Nanobody mutations against a DUF6488 family protein

This site asks a binder to satisfy several kinds of chemistry at once: hydrophobic side chains that need covering, a strand with backbone groups open to hydrogen bonding, and positive charges nearby. The target is a DUF6488 family protein from Pseudomonadota, possibly just one domain of it, and the binder is a 120-residue nanobody. Nothing here is measured: the complexes are predicted, and every effect on binding is computed from them.

Target sequence: AKQETVSNCAARRQQQLIASGKLDKAWQGIKPASLEQIDGQKGKEWKVTFKDPAAADKAKETLYMFFTLQGNFIAANFTGK

Starting nanobody: QVQLQESGGGLVQPGGSLRLSCAASGSVDDIFEMGWYRQAPGKQREQVATIFSTGNTYYADSVKGRFTISRDNAKNTVYLQMNSLKPEDTAVYYCNAVDFSKDFTVEASWGQGTQVTVSS

Folding the sequences together gives this model.
């Protein structure tokens, strides 16, 4: 999948996490700050990063999402792992 | 970790029906989303149907009215009832689950896939 396709997938997953109460709605409207291809355990992945510099908890200031090159969701977390 | 095991695939004539099952094991209490994706040869994997812990469902336009997803919470199993099957439904069908843990770790788990072939 191209960068634009993965960025859209990441935005949709972010919205789903907000709607389900799993992710703070302060993240609503925050667009990806960066996309990069990385070497994952099962091959190359897209790593999508969102940043909320106004976050009260600094450990939750950067949201990471990981997708296969095809755009399938792998994981989301605040650690980047 | 969540492990997923699909079953129920096979060969069927156009107009026929199949019921896919996906049993989840492991850390199943954290699952908030389960569903089915499919991948035809030479194509990217696409979402087919998803059931959320709220009971809400999603269906791809190409399967609406023909496919029904359901969940048996006691067995941690989701089913995909596929009716009025068409040759374009031919694909490997993958079960998917997304779980959420307390330290905000969201993870997808995928089954190994079950082949569905619709041909005369």
């Amino acid at each position: 999948a191209k960068q634009e396709t993965v960025s859209n997938c990441a935005a949709r997953r972010q919205q789903q996490l907000i709607a389900s109460g799993k992710l703070d709605k302060a993240w609503q409207g925050i667009k990806p700050a960066s996309l990069e291809q990385i070497d994952g355990q099962k091959g190359k992945e897209w790593k999508v990063t969102f940043k909320d510099p106004a976050a009260a908890d600094k450990a939750k200031e950067t949201l990471y999402m990981f997708f296969t090159l095809q755009g399938n969701f792998i994981a989301a977390n605040f650690t980047g792992k | 970790q969540v492990q997923l095991q699909e079953s129920g695939g096979g060969l069927v004539q156009p107009g026929g029906s199949l019921r896919l099952s996906c049993a989840a094991s492991g850390s199943v209490d954290d699952i908030f989303e389960m569903g089915w994706y499919r991948q035809a040869p030479g194509k990217q994997r696409e979402q087919v149907a998803t059931i959320f812990s709220t009971g809400n469902t999603y269906y791809a336009d190409s399967v609406k009215g023909r496919f029904t997803i359901s969940r048996d919470n006691a067995k941690n199993t989701v089913y995909l009832q596929m009716n009025s099957l068409k040759p374009e439904d031919t694909a490997v069908y993958y079960c998917n689950a997304v779980d959420f843990s307390k330290d905000f770790t969201v993870e997808a788990s995928w089954g190994q896939g079950t082949q569905v072939t619709v041909s005369s």

Numbering is sequential along each chain, with no antibody scheme. At the start, the binder's CDR3 pairs with a target strand through backbone hydrogen bonds, V106 to target A76 and A108 to target I74. Binder residues V98, F100 and F104 in CDR3, F32 in CDR1 and R45 in the framework add packing, while CDR1's E33 forms a salt bridge with target R13. All mutations are in the binder, and each mutant is built on and compared with the current lead, initially this starting design.

1. Bottom line on F104W: better predicted binding. F104 sits against target K22, L23, L63, A76, N77 and F78. Tryptophan keeps all of that and adds a hydrogen bond to the K22 backbone, while binder D30 gains a salt bridge to the same lysine. The indole probably suits this spot because it combines a broad hydrophobic face with an NH donor. This mutant becomes the current lead.

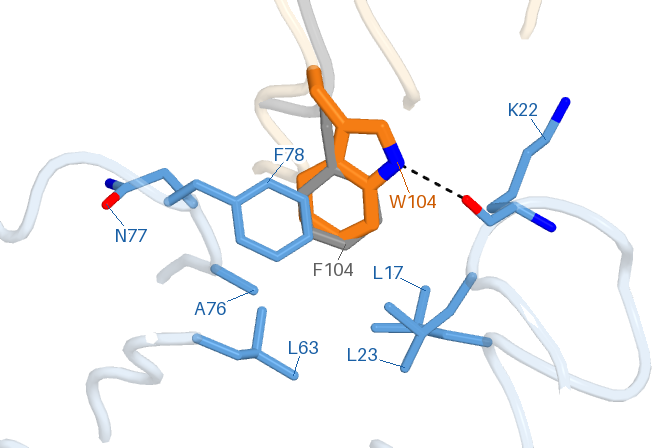
F104W among target K22, L23, L63 and F78, with the old side chain gray, the new one orange and target residues blue. Throughout, dashed lines are the polar contacts of just the one model drawn; some don't hold up in repeat predictions, and the text doesn't count them.

2. Predicted affinity after D30G stands about level with the current lead. Glycine gives up the CDR1 salt bridge to target K22, and binder Q44 and F52 lose their contacts with target Q70 and Q16. These interactions look dispensable, perhaps because water competes well for an ion pair at the rim. The lead keeps D30.

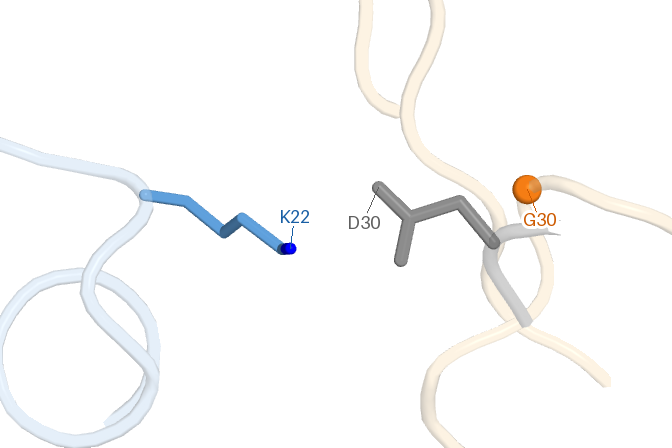
D30G beside target K22.

3. W104Q+E107V seems to hurt modelled binding. Glutamine hydrogen bonds to target K60 but retains only F78 from the tryptophan's packing partners. Position 107 just grazes target I74 and A75 with either side chain. A new bond from binder W110 to the target F73 backbone does not make up the difference. Lost aromatic packing is the likelier cause, though the mutations are not separated.

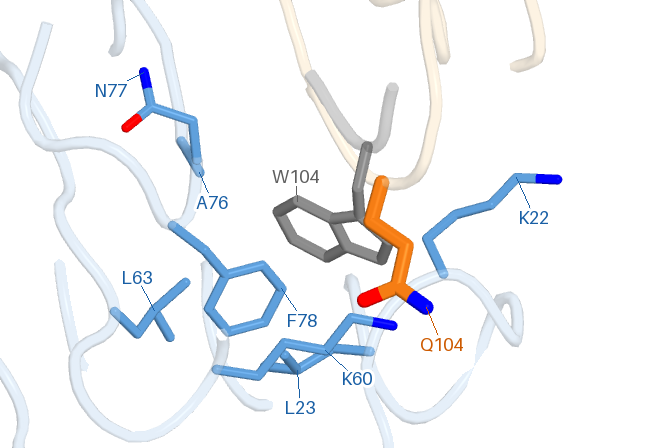
W104Q with target K22, L23, K60, L63 and F78.

4. For A108W, the call is much weaker predicted binding. Alanine lies against target F73 and I74 and bonds to the I74 backbone. The mutant has no reliable docked arrangement, so there are no new contacts to read. My inference is that an indole cannot fit where the two backbones come this close.

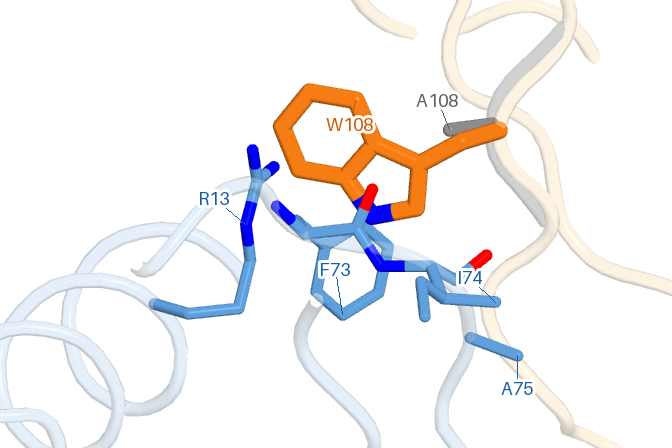
A108W laid onto the earlier design's pose, near target R13, F73, I74 and A75.

5. W104Q+V106T is predicted to underperform the current lead by a wide margin. Valine normally covers target L17, F73 and A76, and this mutant cannot be placed on the target with confidence. Threonine has a similar shape but would bring a hydroxyl into that greasy patch. That may compound the loss of tryptophan, although V106T is not tested alone.

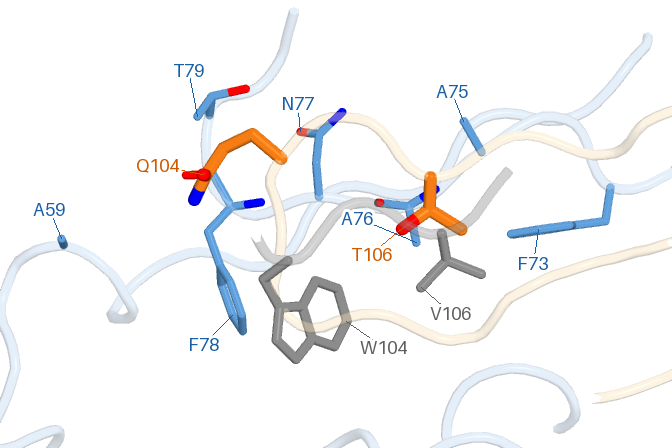
W104Q+V106T laid onto the earlier design's pose, near target F73, A76, N77 and F78.

6. Bottom line on V98A+F100L: predicted binding is essentially unaffected. Alanine no longer reaches target F73, while leucine takes over the phenylalanine's contact with target K22. Binder Q47 and W110 gain hydrogen bonds to target Q16 and the F73 backbone, and the D30, Q44 and F52 contacts drop away. These shifts may offset one another. Neither mutation is kept.

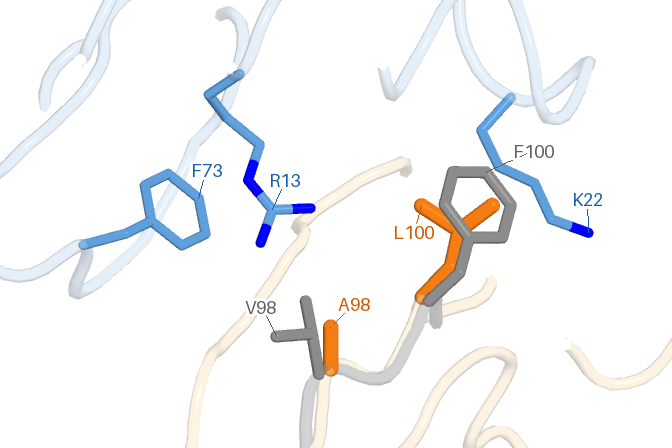
V98A+F100L with target R13, K22 and F73.

7. Computed affinity after V98D stands far below the current lead. The valine's packing on target F73 gives way to a salt bridge with target K22, in a different binding pose. A carboxylate is probably too costly to bury beside that aromatic ring, and finding it a charged partner does not rescue the complex.

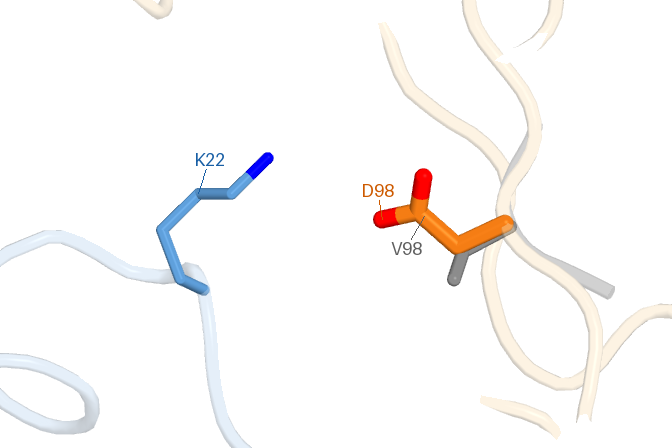
V98D near target K22, with the old binder laid onto the new pose.

8. F52L seems to do little to predicted binding. Leucine rests against target Q16 as this CDR2 phenylalanine does, and the only loss is binder F32's contact with target K22. Aromaticity appears unnecessary here. The lead retains F52.

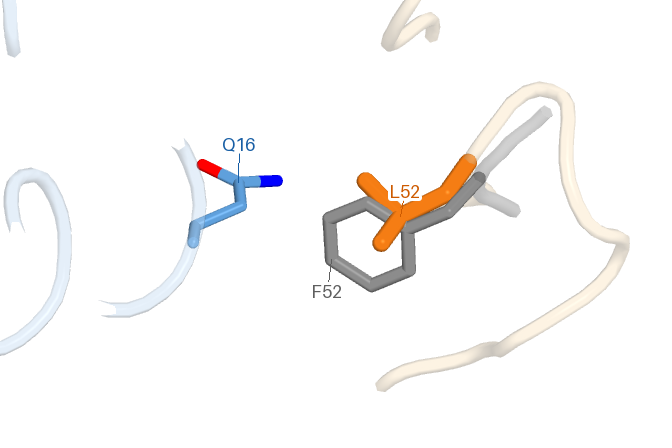
F52L beside target Q16.

9. For E33G+V106L, the call is a large drop in predicted binding. No trustworthy complex emerges. Glycine removes the charge that pairs with target R13, and leucine puts a longer side chain into the valine's space by target L17, F73 and A76. Either could be damaging, and this mutant cannot divide the blame.

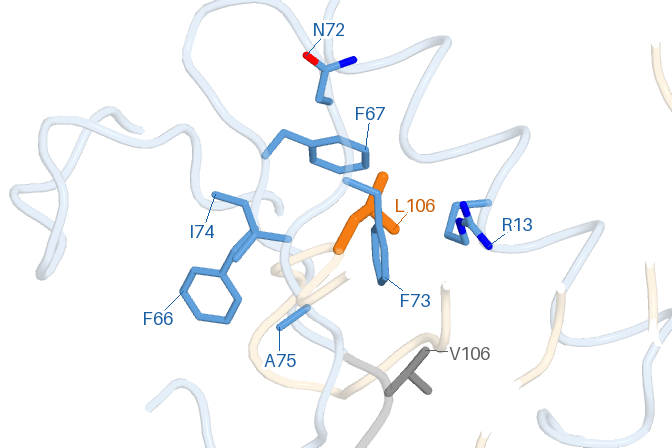
V106L from this double mutant, laid onto the earlier design's pose near target R13, F73, I74 and A75.

10. F100L alone is predicted to roughly match the current lead. Leucine still leans on target K22, suggesting that an aliphatic side chain can cover the lysine about as well as a ring. The binder's D30 salt bridge and F52 contact disappear at no evident cost. F100 stays.

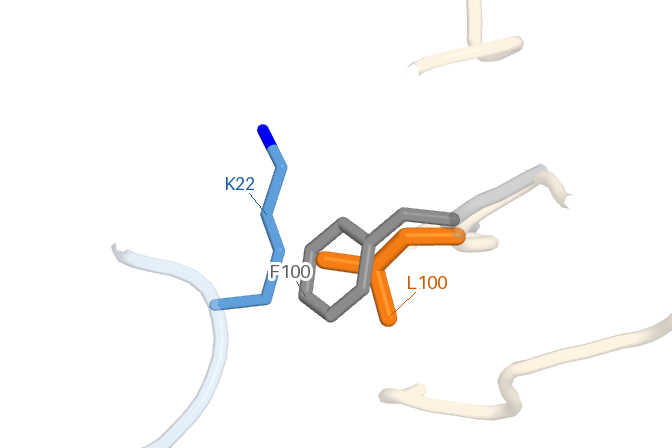
F100L beside target K22.

11. Bottom line on T105D+E107R: improved predicted binding. Before and after, position 105 only brushes target A76 and N77, and position 107 only brushes target I74 and A75. Binder F52 also loosens from target Q16, so the contacts do not explain the gain. Rearranging charge along CDR3 might help electrostatically, but neither mutation can be credited alone. Both join F104W in the current lead.

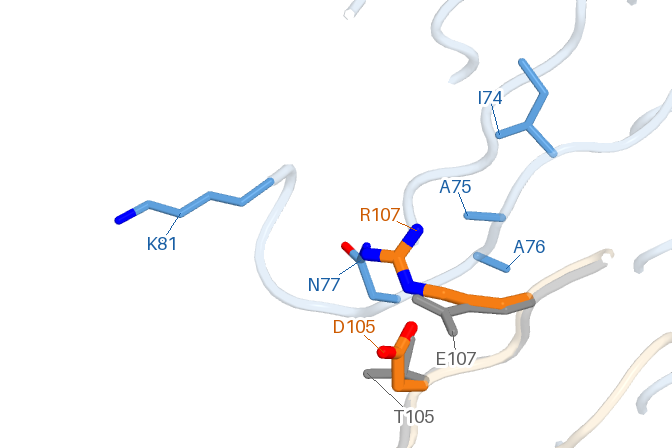
T105D+E107R with target I74, A75, A76, N77 and K81.

12. Modelled affinity after V98W stands below the current lead. Tryptophan keeps target F73 and reaches A76, and binder F32, Y37 and F52 pick up contacts. However, binder V106 loses its packing on target L17 and A76, and W104 loses its backbone bond to target K22. The large ring seems to crowd out more valuable neighbours.

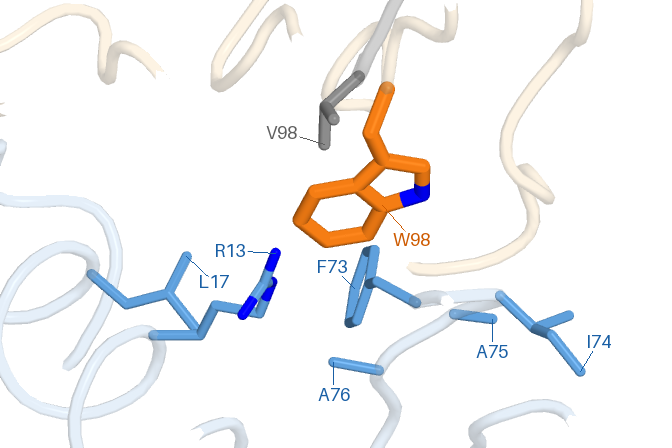
V98W with target R13, L17, F73 and A76.

13. F52I seems to hurt predicted binding. In this lead the phenylalanine makes only glancing contact with target Q16, and isoleucine makes no consistent contact at all. So small a loss hardly explains the result. Since leucine is tolerated in the earlier lead, branching next to the backbone may suit CDR2 poorly.

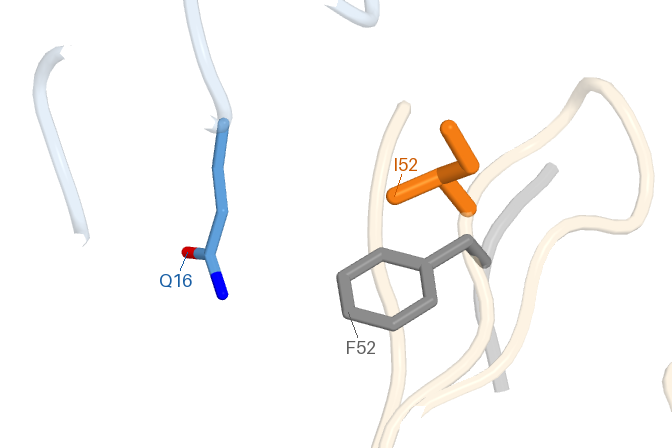
F52I near target Q16.

14. For W104Q+V106M, the call is sharply weakened predicted binding. Glutamine again bonds to target K60, now with none of the tryptophan's packing. Methionine keeps target L17 and A76, including the backbone bond, but loses F73. Binder Q47 and D105 gain hydrogen bonds to target Q16 and N77, which appear to be poor compensation for lost hydrophobic contact. The mutations' separate costs are unknown.

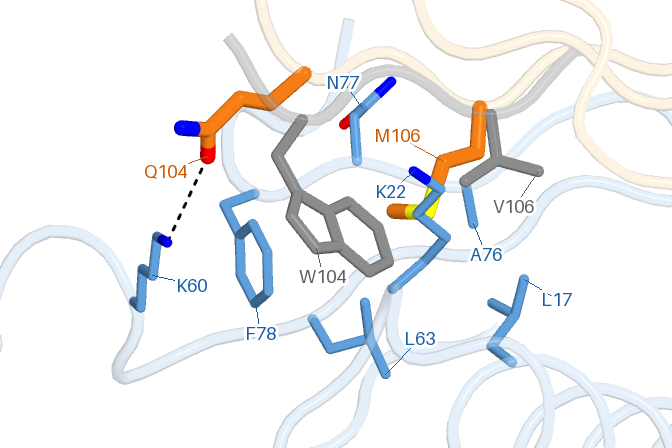
W104Q+V106M with target L17, K22, K60, A76 and F78.

15. E33M is predicted to underperform the current lead. Methionine merely skims target R13 and Q16 where glutamate forms a salt bridge with R13, and binder D30 also loses its bridge to target K22. Given that D30 can be removed harmlessly from the earlier lead, the R13 pairing is probably the loss that matters.

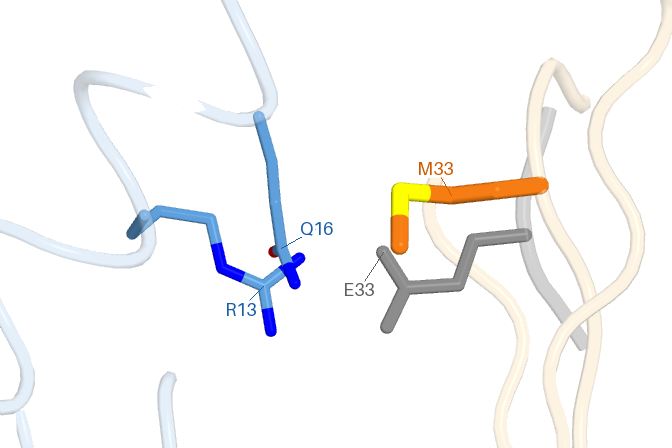
E33M with target R13 and Q16.

16. Bottom line on D105N: no clear change in predicted binding. Aspartate lightly touches target A76 and N77, and asparagine only A76. The negative charge looks unnecessary, which argues against it driving the gain in mutant 11, without proving that R107 does. The lead keeps D105.

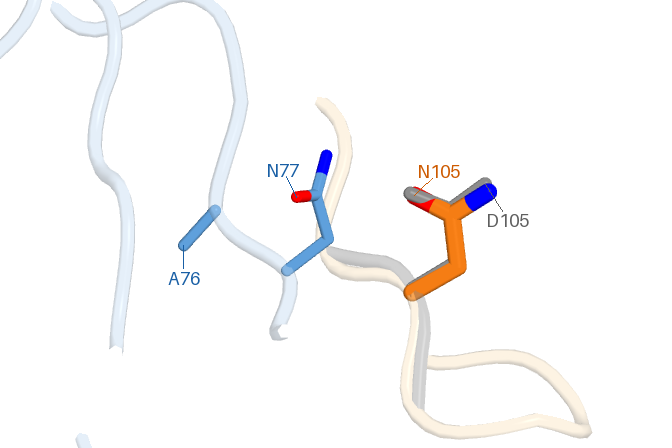
D105N beside target A76 and N77.

17. Computed affinity after D29S stands roughly level with the current lead. Neither side chain at this CDR1 position holds a contact with the target, so there is little to lose. Binder F52 settles back against target Q16 without evident benefit, and the mutation is not kept.

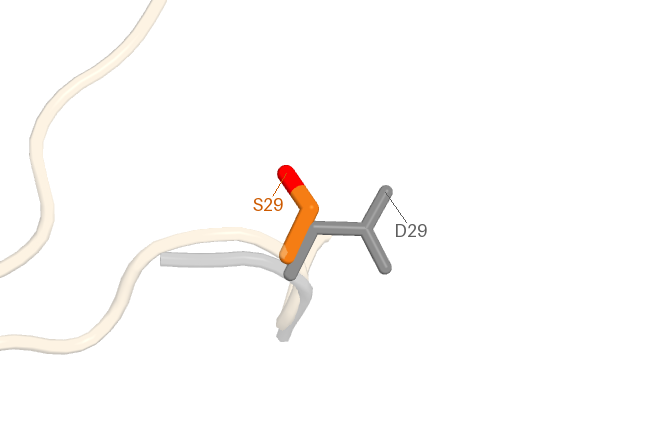
D29S, with no target residue close enough to draw.

18. F100Q+A108G seems to hurt predicted binding badly. The pose shifts, and glutamine leaves target K22 to graze A59, F78 and T79. Glycine loses the alanine's packing on target F73 and I74, along with its backbone bond. A more flexible strand and a more polar position 100 could both loosen CDR3, but their effects cannot be separated here.

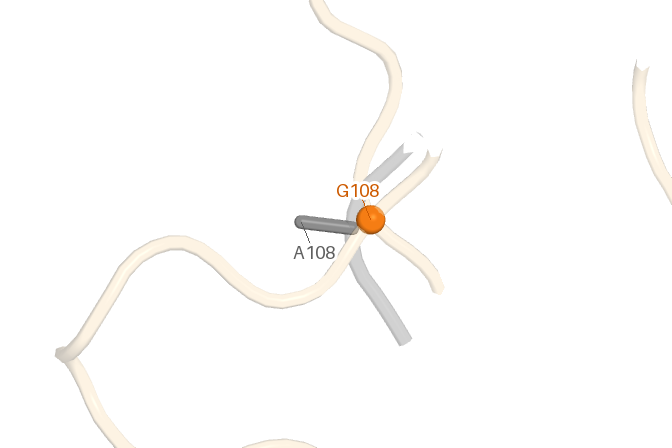
A108G from this double mutant, with the old binder laid onto the new pose and no target residue close enough to draw.

The best design overall is mutant 11, carrying F104W+T105D+E107R. It is predicted to bind far better than the start, with a confidently modelled interface.

Final nanobody: QVQLQESGGGLVQPGGSLRLSCAASGSVDDIFEMGWYRQAPGKQREQVATIFSTGNTYYADSVKGRFTISRDNAKNTVYLQMNSLKPEDTAVYYCNAVDFSKDWDVRASWGQGTQVTVSS

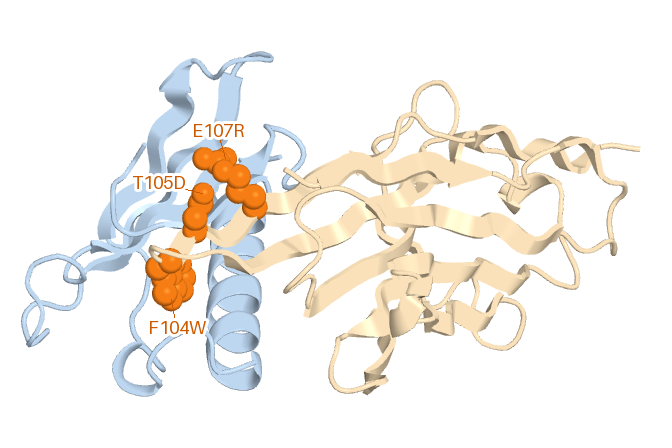
The whole final complex, with the target pale blue, the binder pale orange and side chains that differ from the start as orange spheres.

For this target, the predictions favor a CDR3 that pairs with the strand at I74 and A76 and covers the hydrophobic surface alongside. Binder position 104 does best with tryptophan, packing by target L23, L63 and F78 while bonding to the K22 backbone. Valine at binder 106 and alanine at 108 are worth preserving, although most of their replacements come paired with other mutations. Binder 98 favors a small nonpolar side chain, 100 accepts phenylalanine or leucine, and 33 favors an acid facing target R13. Keep the binder's D105 and R107 combination, though its benefit is unexplained and asparagine also serves at 105. Binder 29 and 30 appear forgiving.

The predictions argue against bulk at binder 98 or 108, an acid at 98, isoleucine at 52, and trading central hydrophobic packing for scattered polar contacts.